Nanobody edits at a mixed polar and nonpolar site on a DUF3052 protein

The target, a DUF3052 domain-containing protein from Bacillales, presents a surface on which leucine, phenylalanine and proline lie among charged side chains. A binder must cover the nonpolar groups without stripping water from charges that it cannot pair. The binder here is a 122-residue nanobody, numbered sequentially along its chain rather than by an antibody scheme. All structures and binding changes come from a computational model of predicted interfaces, and none is measured.

Target sequence: MDELLKKLRYKQGPAILLNAPEGYQSLIEEADNENDKMEFLLMFANNSEEVKTWFPKALSVLKEDGIFWIAFPKKSSKVKTDINRDTLFKLVQELSDFRAVSNVSLDEKWSALRFRHQDLVKSKK

Starting nanobody: QVQLVESGGGLVQAGGSLRLSCAASGRSLSRVAMGWFRQAPGKERDIVAAIYPKKDATYYADSVKGRFTISRDNAKNTVYLQMNSLKPEDTAVYYCNALGYPPRLYGEPVSWGQGTQVTVSS

The two are predicted to dock like this:
């Protein structure tokens, strides 16, 4: 369990899961204060429609350079979907100035891409 | 140098309608996903609606779905929020900006405007 949180780069601070599948076992204690901006956000999307639906909400609560993951179905999950790693990356580029910086496996059904604002990827100034 | 100016708010009775405008100066909004946000006293600014660069892609918060319509006119560099069937719960200051926290246009941070007050009386 702690190894997954290390893969997700979560240490501490306000966190939220968006659109999590029914019965998903959350390892993260979600914030209960709606005024907090999130240090960590994991958004689930089964397809491009769900990405478009939840992405604006995610961005509205995410702290500057907060840890931001979008989970999407693995090919092996057999979920009928119009997204995969490459098309999710492209879709997020169309919606925003965010870009993918890492990819991890969450479990047998879900992979996740981590996104950062493009201007923050070049942080050596 | 991008400035966003919200207008069109006011006092309206429940069930009424208002149309908000978000005019941009300096940079085109045509390739940018834009949102309308609102902030009631004591609450965080939260997203109400968004419109993506592609014409057929919009987002609405559940609390406003079916009542509010976001649109844009790229020739006027303006984004609109048509608000119908207004409820007292819609009372807030409304803001527009690019999606993201902080919001950015063409790589530059964009300050929030003054917003436009919408007050819905019962």

Each candidate is made from, and compared with, the reference, meaning the best design so far. The first reference is the starting nanobody, which the model cannot place on the target with confidence.

Candidate 1. L99->F puts an aromatic ring in place of a CDR3 leucine that has no reliable contacts. In the presence of this edit, predicted binding appears essentially unaffected. The placement remains uncertain, so no contacts are available to interpret, and the reference keeps L99.

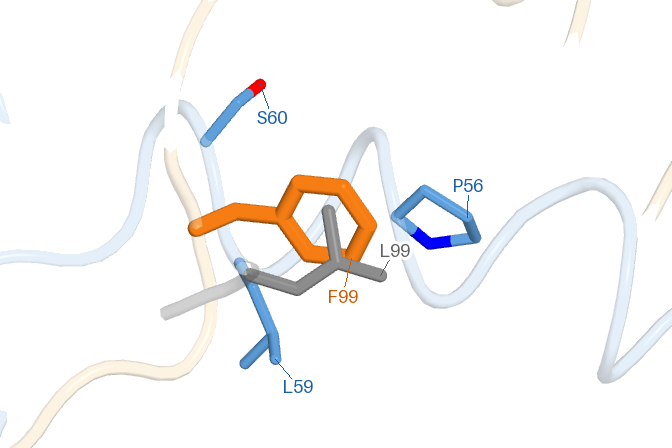
L99->F near target P56, L59 and S60, with the old side chain in gray, the new one in orange and target residues in blue. Only one of the repeated predictions is pictured each time, with dashes for its possible hydrogen bonds; the text goes by what most predictions agree on, which may be fewer bonds.

Candidate 2. G100->F adds a large side chain at the next CDR3 position, where glycine likewise has no assignable partners. Against the target, the edit makes for a better predicted binder. The nanobody now takes a defined position, with F100 against target L59, L62, E64, F98 and H117. The ring probably anchors the loop by covering a largely nonpolar patch that glycine cannot fill. This candidate becomes the reference.

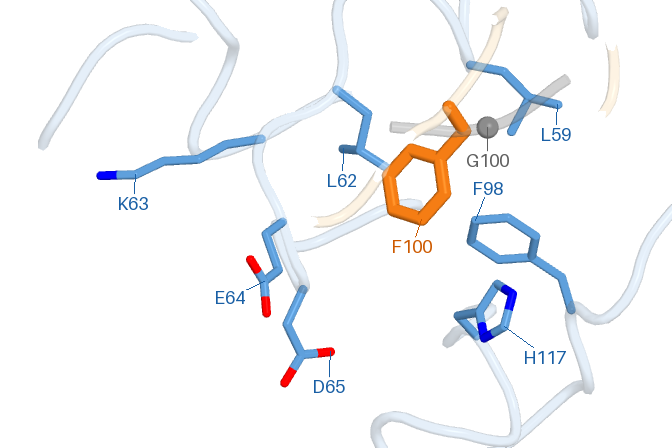
G100->F with target L59, L62, E64, F98 and H117.

Candidate 3. R104->S shortens a CDR3 arginine that lies against target E64, forming a salt bridge and a backbone hydrogen bond with it. With serine, the nanobody is predicted to bind more tightly. S104 keeps the backbone bond and hydrogen-bonds to E64 through its side chain, although binder F37 loses touch with target S60. An exposed salt bridge may be worth less than a compact hydrogen bond that immobilizes little side chain. The edit is carried forward.

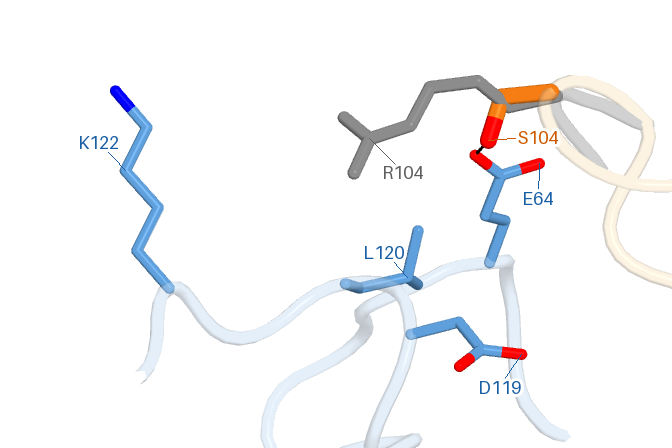
R104->S with target E64, D119, L120 and K122.

Candidate 4. P103->G removes a CDR3 proline ring that rests on target E64. In its presence, modelled binding appears about the same. G103 makes a backbone hydrogen bond to E64, which may offset the lost packing and rigidity. The reference retains P103.

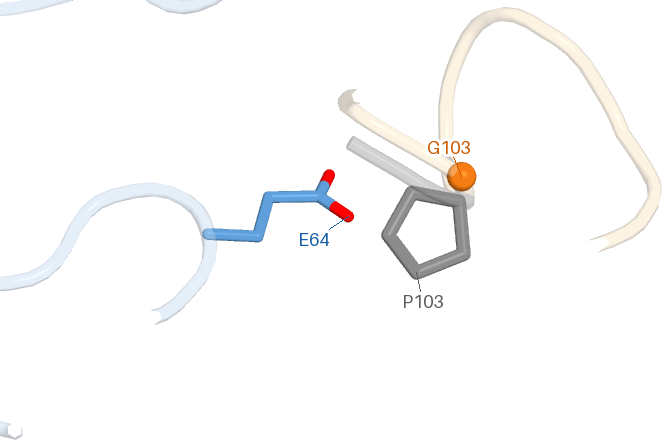
P103->G beside target E64.

Candidate 5. Y59->Q replaces a CDR2 tyrosine lying against target K52, T53 and P56. The edit makes for a far better predicted binder. Q59 touches the same residues, so its own contacts do not explain the gain. Elsewhere, binder F37 regains target S60 and binder F100 leaves target L59, suggesting that the slimmer, flexible side chain lets the whole nanobody settle differently. This is the new reference.

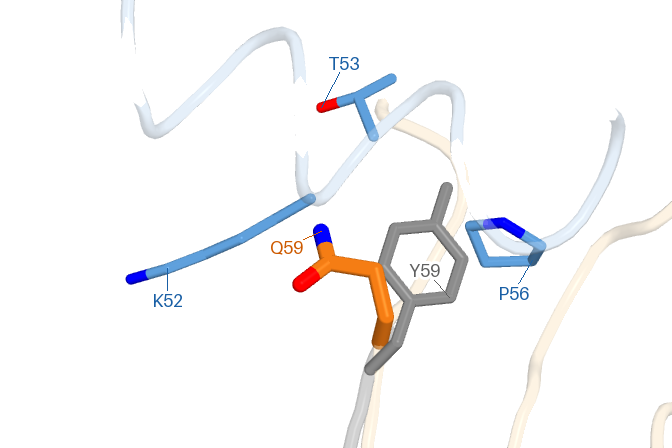
Y59->Q with target K52, T53 and P56.

Candidate 6. L105->I moves the branch point of a CDR3 side chain that contacts target H117, D119 and L120. With isoleucine, the nanobody is expected to bind about as tightly. The partners are unchanged, and either isomer seems able to cover them. The reference stands.

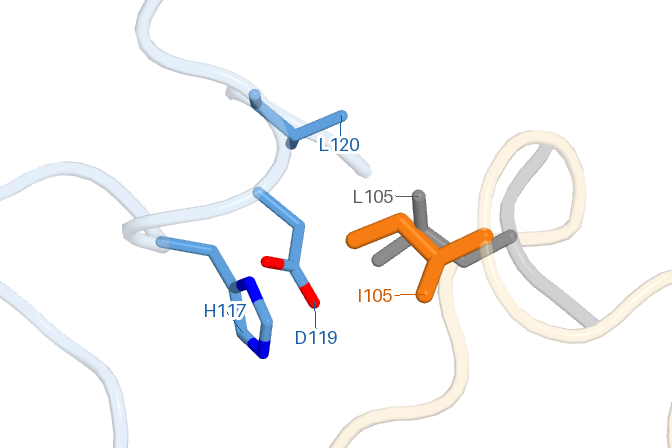
L105->I with target H117, D119 and L120.

Candidate 7. F100->D substitutes a short acid for the ring contacting target L62, E64, F98 and H117. In the presence of aspartate, predicted binding appears diminished. D100 only grazes target D97, F98 and H117. Binder L99 loses its backbone hydrogen bond with target S60, though it now rests against that residue, and binder P102 reaches target H117. The likely costs are an uncovered nonpolar patch and a negative charge near target acids. F100 stays.

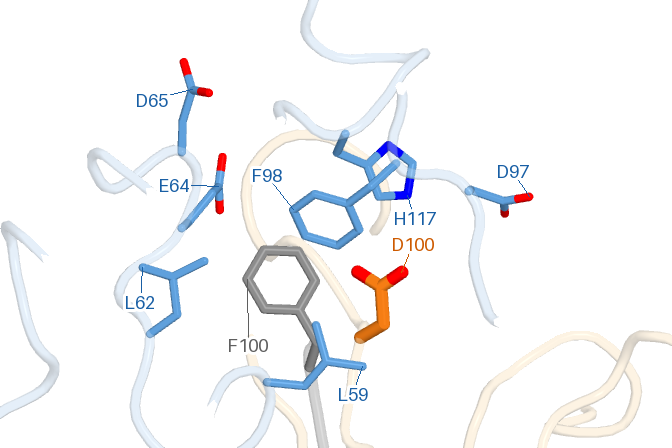
F100->D with target L62, E64, D97, F98 and H117.

Candidate 8. Y52->I, L99->I and P103->I are made together. In the reference, Y52 of CDR2 contacts target F55 and L95, and P103 contacts target E64. L99 lies against target P56 and L59 and shares a backbone hydrogen bond with target S60. The combination makes for a far worse predicted binder, which can no longer be placed reliably. Isoleucine branches close to the backbone and may fit some of these positions poorly, but no single edit can be blamed. None is kept.

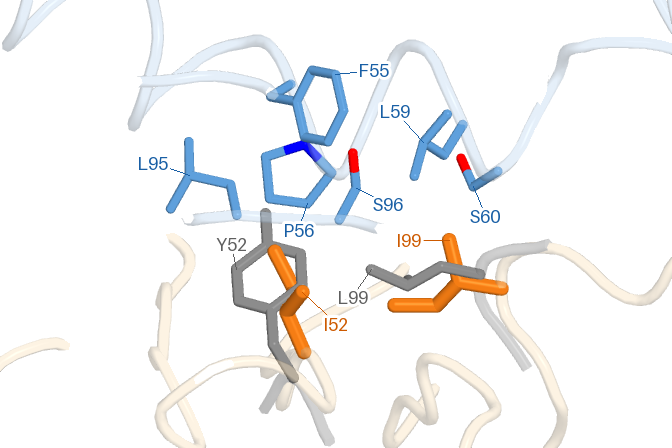
L99->I and Y52->I with target F55, P56, L59, S60 and L95.

Candidate 9. Y52->I is combined with P102->S and Y106->D. Binder Y52 contacts target F55 and L95, P102 rests on target E64, and Y106 only brushes target H117. With these edits, the nanobody is predicted to bind far less tightly, and its position again becomes uncertain. Sharing Y52->I with the previous candidate makes loss of that ring a suspect, although the edit is not tested alone. A looser CDR3 or the added acid could also contribute. The reference is unchanged.

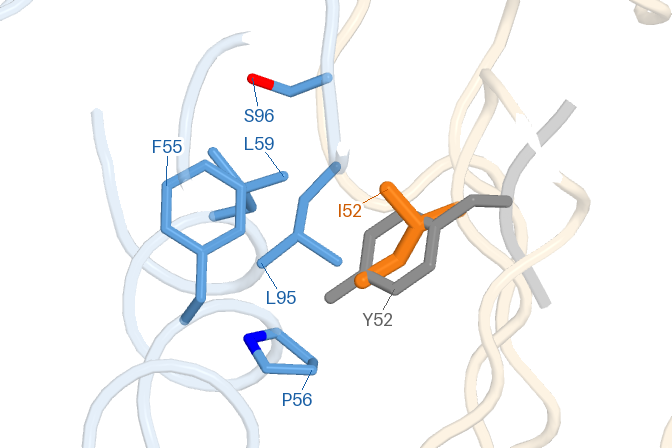
Y52->I with target F55, P56, L59, L95 and S96.

Candidate 10. F100->W enlarges the ring that meets target L62, E64, F98 and H117. In the presence of tryptophan, modelled binding appears diminished. W100 keeps those partners, adds target L59 and L120, and hydrogen-bonds to the backbone of target L62. These contacts do not explain the decline. Taken with glycine and aspartate, the result suggests a space suited to a phenyl ring, which an indole may crowd. F100 is retained.

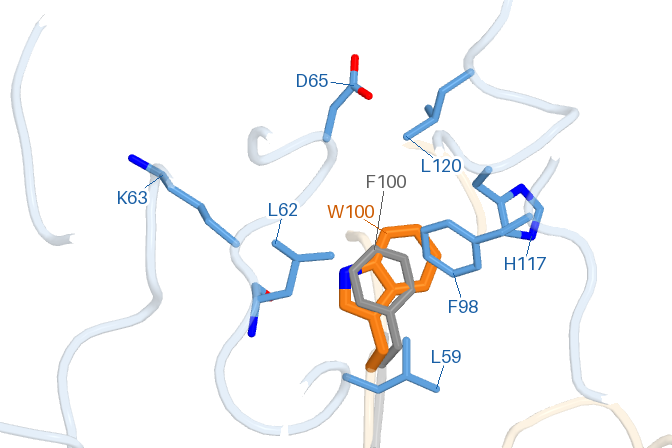
F100->W with target L59, L62, F98, H117 and L120.

Candidate 11. K54->N replaces a CDR2 lysine that lies against target S96, hydrogen-bonds to the backbone of target Q93 and S96, and forms a salt bridge with target D97. The edit makes for a worse predicted binder. N54 makes only glancing contact with target Q93, E94 and S96. It probably lacks the reach and charge to engage both the backbone carbonyls and the acid. K54 remains.

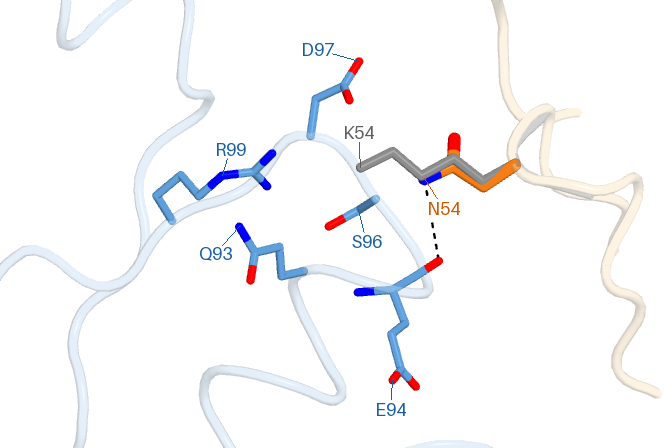
K54->N with target Q93, E94, S96 and D97.

Candidate 12. P53->S and K55->N in CDR2 are combined with L105->I. Neither P53 nor K55 has a persistent target contact, while L105 meets target H117, D119 and L120. With these edits, the nanobody is predicted to bind more tightly. N55 hydrogen-bonds to the backbone of target E94, S53 still has no regular partner, and I105 keeps the leucine's contacts. Since L105->I alone changes little, the CDR2 pair probably contributes, through the new bond or an altered loop shape, but their effects cannot be separated. All three enter the reference.

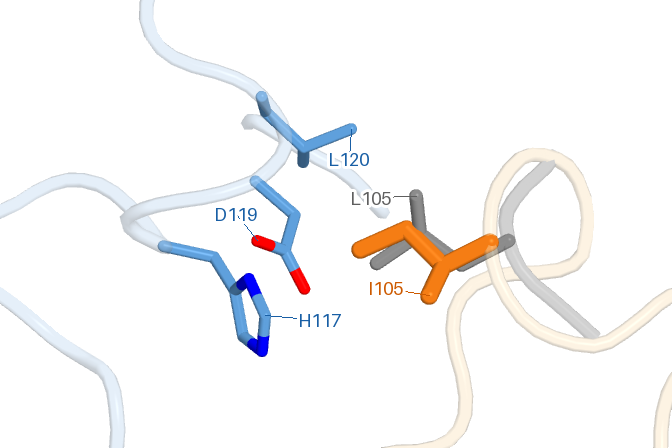
L105->I, one of this candidate's edits, with target H117, D119 and L120.

Candidate 13. Q59->Y restores tyrosine where glutamine contacts target K52, T53 and P56. In its presence, predicted binding appears greatly diminished. Y59 keeps T53 and P56 but loses K52, while binder Y52 gains target P56 and binder F100 returns to target L59. This mirrors candidate 5 and supports the inference that the ring shifts the nanobody into a less favorable position. Q59 stays.

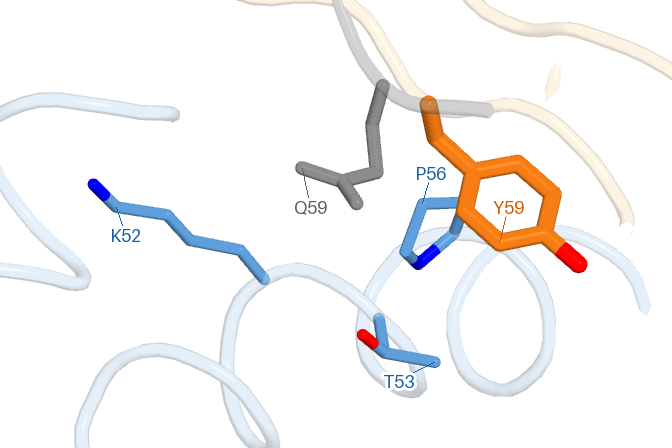
Q59->Y with target K52, T53 and P56.

Candidate 14. S104->D introduces an acid where serine hydrogen-bonds to target E64 through both backbone and side chain. The edit makes for a worse predicted binder. D104 keeps the backbone bond but loses the other and sets its carboxylate against E64, so repulsion is a likely cause. Arginine also trails serine here, suggesting that a small, neutral donor suits the position better than either charge. S104 is kept.

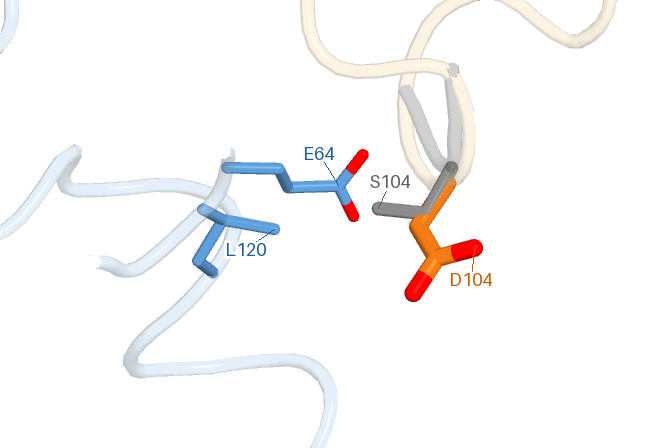
S104->D with target E64 and L120.

Candidate 15. A50->L enlarges a CDR2 alanine that sits against target P56. With leucine, the nanobody is expected to bind far less tightly. L50 still touches P56, but the binder's framework loses its F37 contact with target S60, its I47 contact with target P56 and its D46 salt bridge with target K57. Binder Q59 gains a hydrogen bond to the backbone of target K52, and binder F100 reaches target L59. The added bulk probably wedges the framework away from the target helix. A50 is retained.

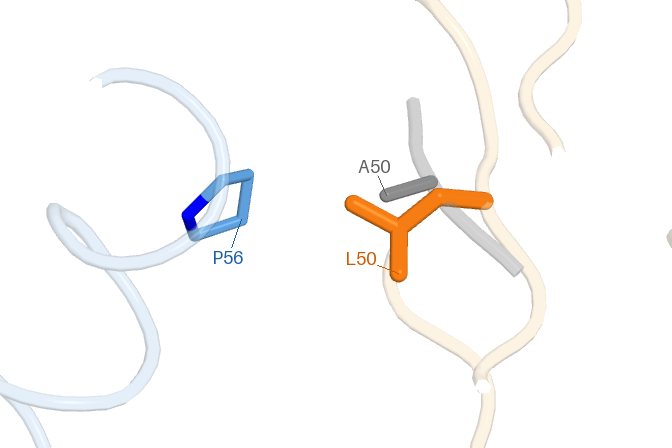
A50->L beside target P56.

The best design overall is candidate 12, carrying P53->S, K55->N, Y59->Q, G100->F, R104->S and L105->I. Its interface is modelled with confidence, and its predicted binding is far better than that of the starting nanobody.

Final nanobody: QVQLVESGGGLVQAGGSLRLSCAASGRSLSRVAMGWFRQAPGKERDIVAAIYSKNDATQYADSVKGRFTISRDNAKNTVYLQMNSLKPEDTAVYYCNALFYPPSIYGEPVSWGQGTQVTVSS

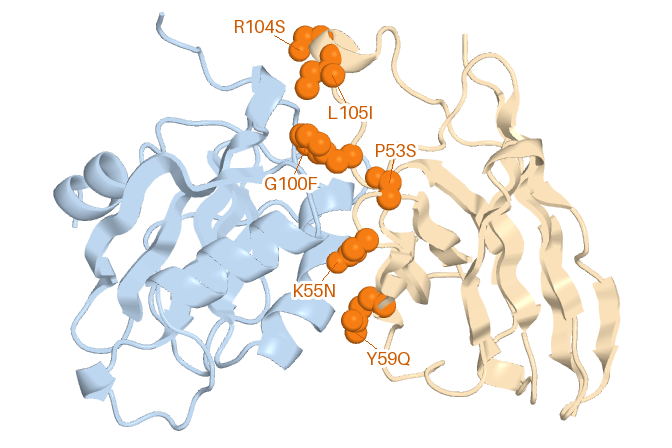
The final complex, with the target in pale blue, the binder in pale orange and side chains that differ from the start as orange spheres.

For this target, the predictions favor a binder with a phenyl ring at position 100, against target L62, F98 and H117, and a small, neutral hydrogen-bond donor at 104 for target E64. Along the target helix bearing P56, they favor glutamine over tyrosine at binder position 59 and a small residue at 50, leaving framework F37, D46 and I47 within reach. Binder position 54 calls for a long, positive side chain directed at target D97 and the nearby backbone. Y52 and L99 supply nonpolar contacts that appear worth preserving, and N55 adds a hydrogen bond, though their individual contributions are unresolved. Position 105 accepts leucine or isoleucine, and 103 accepts proline or glycine. The predictions disfavor acids at 100 and 104 and extra bulk at 50, 59 and 100, even where the larger residue makes additional contacts.